Side-chain swaps in a nanobody against a winged helix-turn-helix protein

The target, a winged helix-turn-helix domain-containing protein from Chloroflexia: MARARAFDDEHQPASIAAATQSQTRWTDDEDAVLIERHDAHAYVLARELRRTLYSVRHRRDRLRRRGLLP

The starting binder, a 119-residue nanobody: QVQLVESGGGLVQAGGSLRLSCTASGRTSSIAASAWFRQAPGKEREFLATVNWGNGRTYYMDSVKGRFTISRDKGKNTVYLQMDSLKPEDTAVYYCTARLVDSPPKVYWGQGTQVTVSS

The site comprised a helical stretch of the target from D28 to E36, the loop R37 to D39, helical E48 and L49, and the chain's end from R66 to P70. The binder met it with CDR2, CDR3 and several framework residues, among them F37 and F47 against target A32 and I35, and E44 in a salt bridge with target R66. Numbering is sequential along each chain, rather than by an antibody scheme. All structures were modelled, and each effect on binding came from a computed interface score, not an experiment.

1. Swapping S to G at position 103 in CDR3 made the variant far inferior to the starting design by the score. The serine had only grazed target E48 and R50, and the variant could not be placed reliably. So little contact did not explain the drop, though glycine may have loosened the loop.

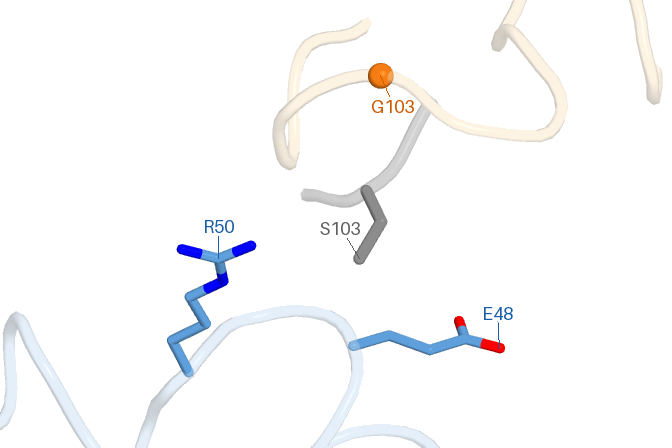
S to G at position 103, overlaid on the earlier pose near target E48 and R50, with the old side chain gray, the new one orange and target residues blue. These views use one predicted model apiece and draw its polar contacts as dashes; the text follows the consensus of the predictions, so the two can differ.

2. P to W at position 104, together with P to M at position 105, ranked far worse. In CDR3, P104 had brushed target E48, L49 and R50, while P105 rested against E48 and L49. No dependable pose emerged. Added bulk or lost proline rigidity could have been responsible, and neither swap could be blamed alone.

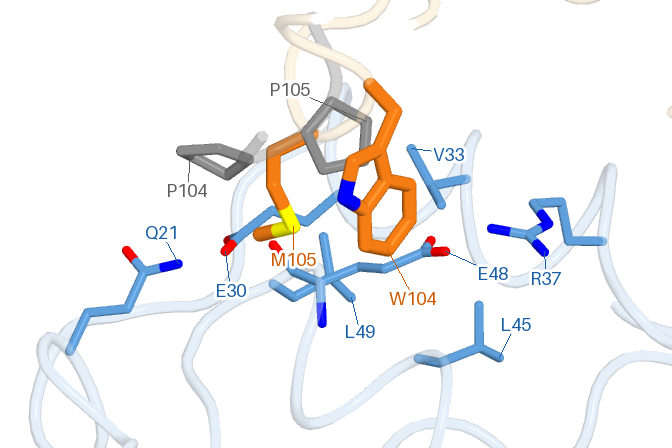
P to W at position 104 and P to M at position 105, overlaid on the earlier pose near target V33, R37, E48 and L49.

3. With only P to I at position 105, the binder was predicted to bind more weakly, and its placement became uncertain. Isoleucine kept a nonpolar side chain available for target E48 and L49, so the loss suggested that proline's ring shape or backbone constraint mattered too.

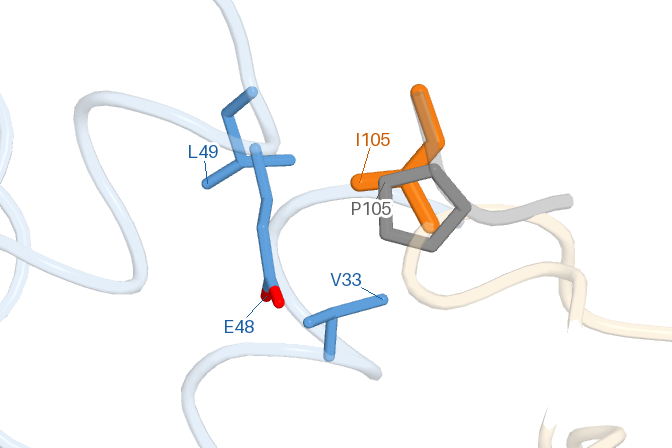
P to I at position 105, with target V33, E48 and L49.

4. Y to F at position 59 and R to K at position 99 were computed to be strongly unfavorable together. Y59 in CDR2 had lain against target H38 and P70. R99 in CDR3 had formed a salt bridge with target E36 and touched V33 and the like-charged R37. The swaps preserved the aromatic ring and the positive charge, yet left no trustworthy pose, and their effects could not be separated.

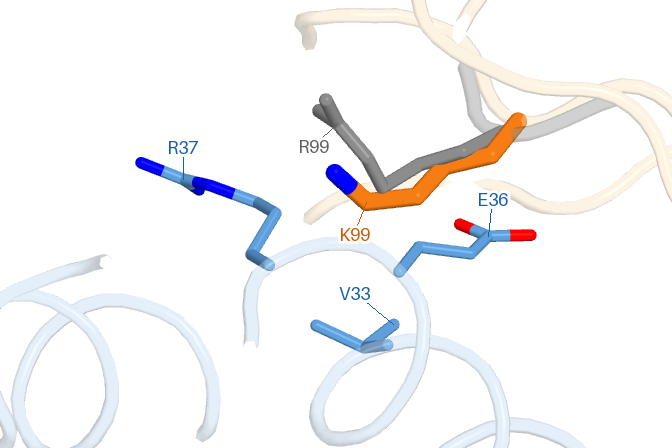
R to K at position 99, with target V33, E36 and R37.

5. T to D at position 50 in CDR2 ranked much worse. Threonine had sat against target E36, and the variant had no reliable placement. Repulsion between the new carboxylate and that glutamate was a plausible cause.

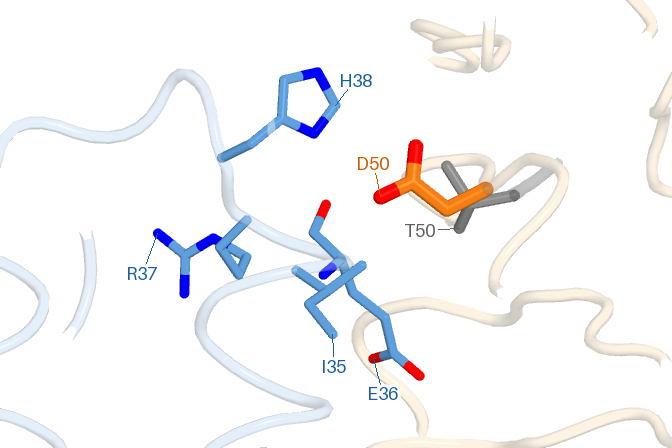
T to D at position 50, with target I35, E36, R37 and H38.

6. Changing R to L at position 99 gave a variant far inferior by the score, with its pose unresolved. Leucine removed the like charge beside target R37 but could not form a salt bridge with E36. The bridge was apparently worth more than relief from that repulsion.

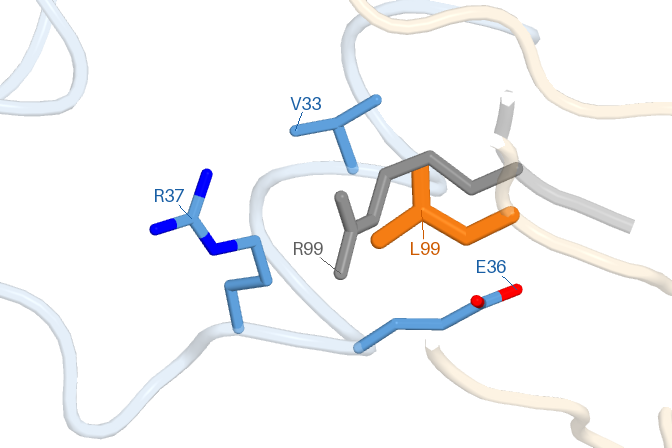
R to L at position 99, with target V33, E36 and R37.

7. V to Y at position 107 in CDR3 was predicted to bind more tightly. Valine had reached only target D29, whereas tyrosine kept that contact and extended over A32 and V33. Covering this nonpolar patch of helix probably supplied the gain. The variant became the working design.

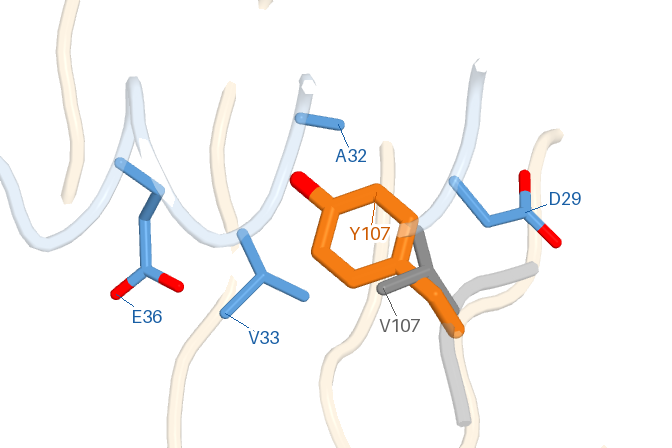
V to Y at position 107, with target D29, A32, V33 and E36.

8. On that working design, T to H at position 50 was computed to be strongly unfavorable. Histidine replaced the small threonine lying against target E36, and no convincing pose resulted. The contacts offered no explanation, so T50 stayed.

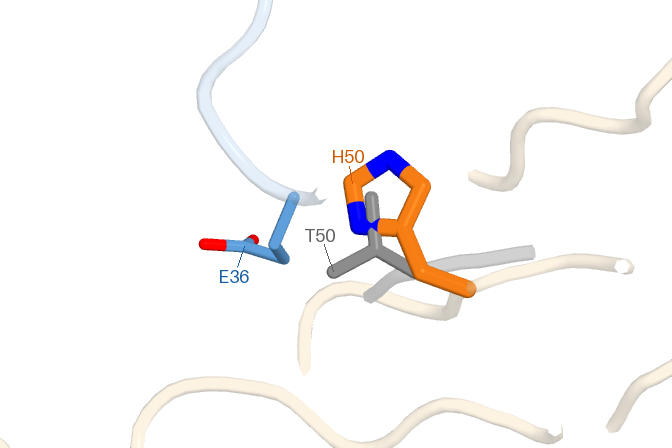
T to H at position 50, with target E36.

9. Y to F at position 59, combined with Y to L at position 107, ranked better, and both swaps entered the working design. F59 held the contacts with target H38 and P70 without a hydroxyl. L107 still covered target A32 and V33 but traded D29 for E36. Elsewhere, binder R45 gained a hydrogen bond to the backbone of target D28, and binder F47 reached H38. Binder T50 stopped packing against E36, and binder W109 lost its hydrogen bond to D29. This suggested a resettled interface, for which neither swap could take sole credit.

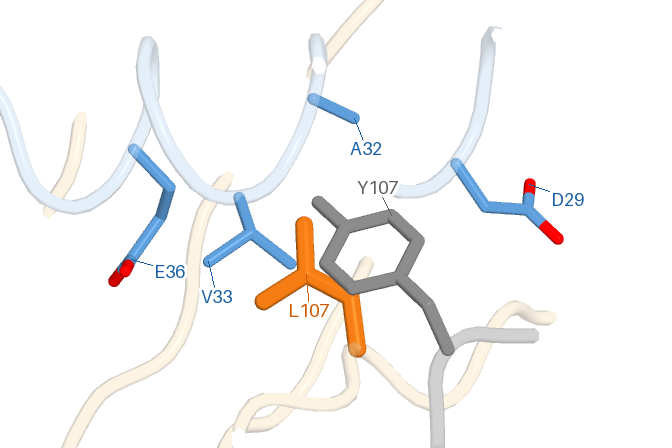
Y to L at position 107, with target D29, A32, V33 and E36.

10. L to Q at position 107 was predicted to bind much more weakly. Leucine had nestled against target A32, V33 and E36, while the glutamine variant could not be positioned with confidence. Glutamine had the reach, but its polar amide probably suited the nonpolar patch poorly.

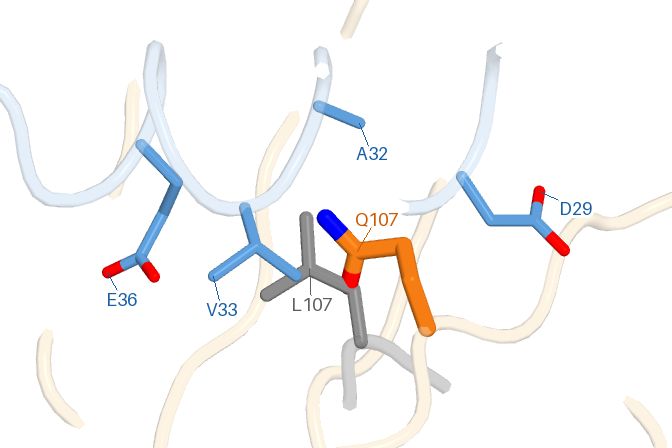
L to Q at position 107, with target D29, A32, V33 and E36.

11. Pairing A to G at position 35 with R to K at position 99 was far inferior by the score. Binder A35 in CDR1 had scarcely met target E36, whereas R99 had bridged to it and leaned on R37. The pose was indeterminate. Both variants containing K99 had now fared badly, hinting that lysine could not stand in for arginine, but each carried another swap.

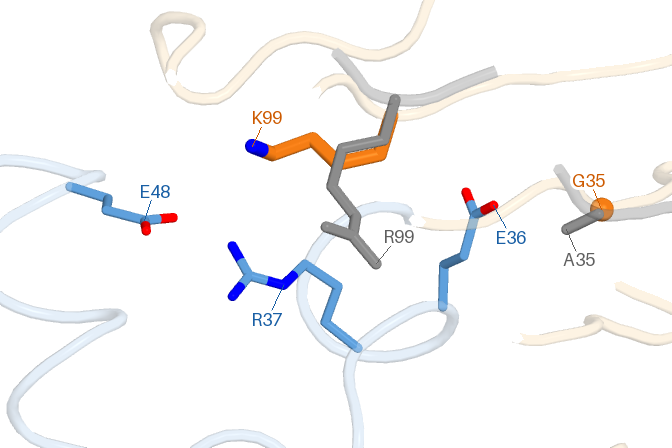
R to K at position 99 and A to G at position 35, with target E36, R37 and E48.

12. F to I at position 59 ranked far worse. Isoleucine still contacted target H38 and P70, but binder F47 lost touch with H38. A flat aromatic ring, as in tyrosine or phenylalanine, seemed to fit these target rings better than a branched chain, and may have supported the neighboring packing.

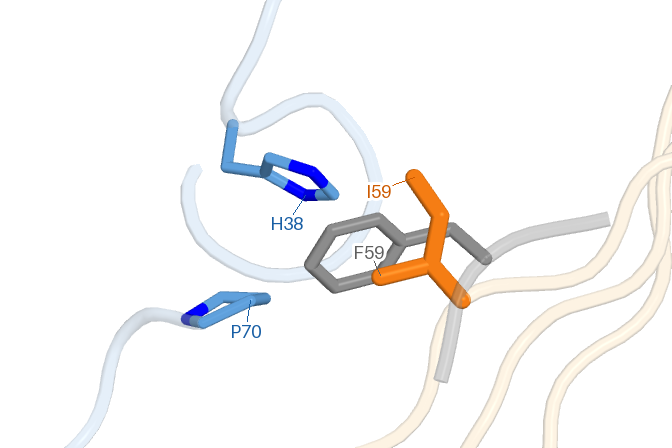
F to I at position 59, with target H38 and P70.

13. The swap of L to S at position 107 was computed to be highly unfavorable and yielded no dependable pose. Short, polar serine presumably could not replace leucine's coverage of target A32, V33 and E36.

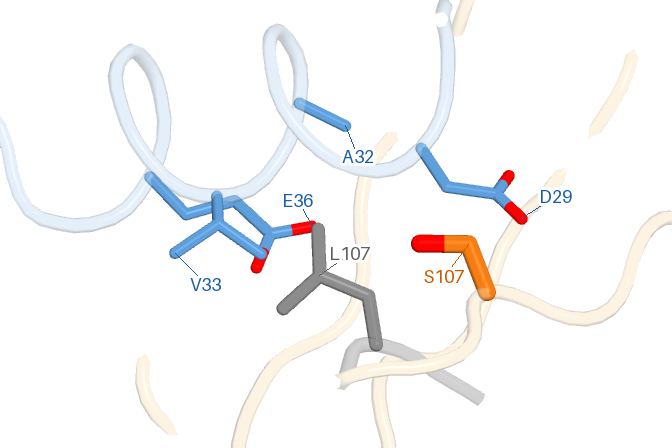
L to S at position 107, with target D29, A32, V33 and E36.

14. With P to D at position 105, predicted binding was much weaker and the placement uncertain. Proline had rested on target E48 and L49. Its ring was lost, as with isoleucine, and a negative charge near E48 may have added a further penalty.

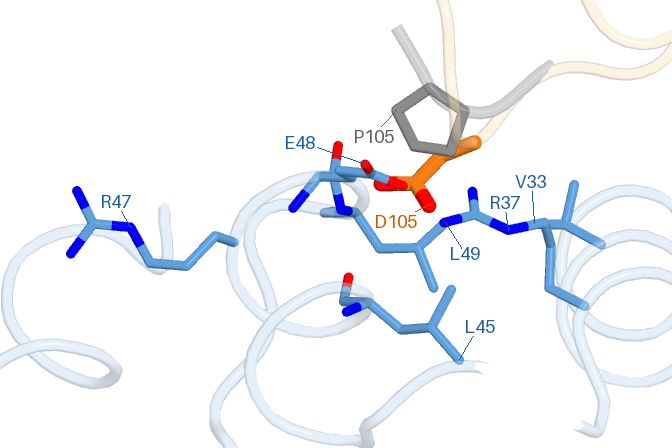
P to D at position 105, overlaid on the earlier pose near target R47, E48 and L49.

15. T to H at position 50, now alongside F59 and L107, was superior by the score and joined the working design. In this setting threonine had made a hydrogen bond to target E36. Histidine bonded to both the side chain and the backbone of E36, which likely explained the gain. The same swap had ranked far worse in variant 8, so its value appeared to depend on the interface formed with F59 and L107.

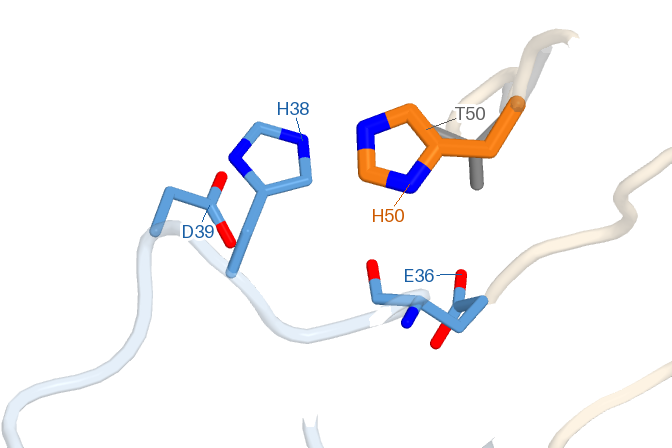
T to H at position 50, with target E36, H38 and D39.

16. R to P at position 99 plus K to H at position 106 ranked far worse, leaving no reliable pose. Proline could not reproduce arginine's salt bridge with target E36 and may have distorted CDR3. Binder K106 had only skimmed target V33, making position 99 the likelier cause, though the swaps were not separated.

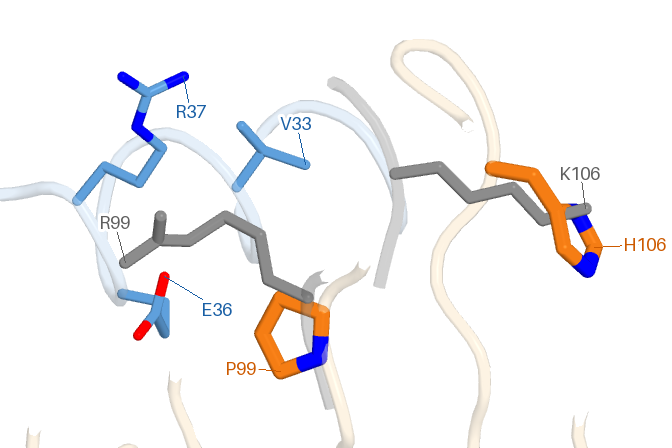
R to P at position 99 and K to H at position 106, overlaid on the earlier pose near target V33, E36 and R37.

17. L to A at position 107 was predicted to bind far more weakly, and the variant could not be placed with any certainty. Alanine was nonpolar but probably too short to span target A32, V33 and E36 as leucine had. Size therefore seemed to matter along with hydrophobicity.

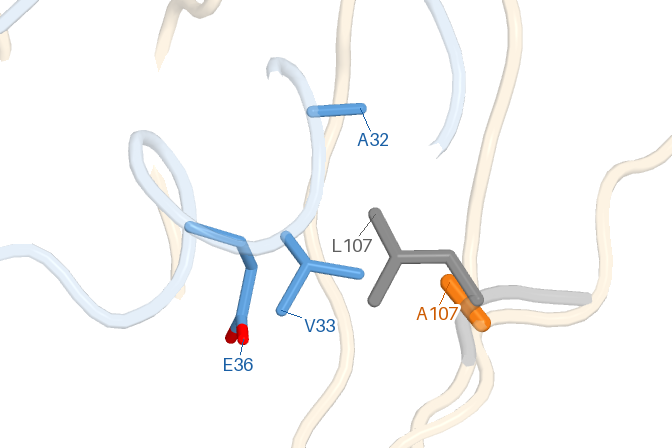
L to A at position 107, overlaid on the earlier pose near target A32, V33 and E36.

The best design was variant 15, carrying T to H at position 50, Y to F at position 59 and V to L at position 107. It ranked far better than the start, although its predicted interface was only moderately confident.

Its sequence: QVQLVESGGGLVQAGGSLRLSCTASGRTSSIAASAWFRQAPGKEREFLAHVNWGNGRTFYMDSVKGRFTISRDKGKNTVYLQMDSLKPEDTAVYYCTARLVDSPPKLYWGQGTQVTVSS

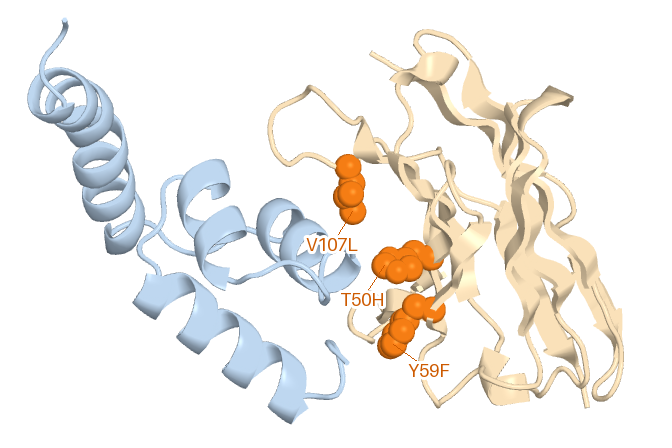
The whole final complex, with the target pale blue, the binder pale orange and the side chains that differ from the start as orange spheres.

Overall, the predictions favored a sizeable hydrophobic side chain at binder position 107 over target A32 and V33, and an aromatic ring at position 59 against target H38 and P70. At target E36 they favored a salt bridge from R99 and hydrogen bonds from H50, with histidine helping only once F59 and L107 were present. Proline remained the preferred residue at position 105, against target E48 and L49. Binder framework residues F37, E44, R45, F47, M61 and W109 completed the modelled interface but were never varied.

The predictions disfavored small or polar replacements for L107, isoleucine at position 59, and aspartate at positions 50 and 105, both near target glutamates. Every variant that replaced R99 or altered S103 to P105 also ranked worse, even where the original contact was slight, so the computed results favored leaving those parts of CDR3 intact.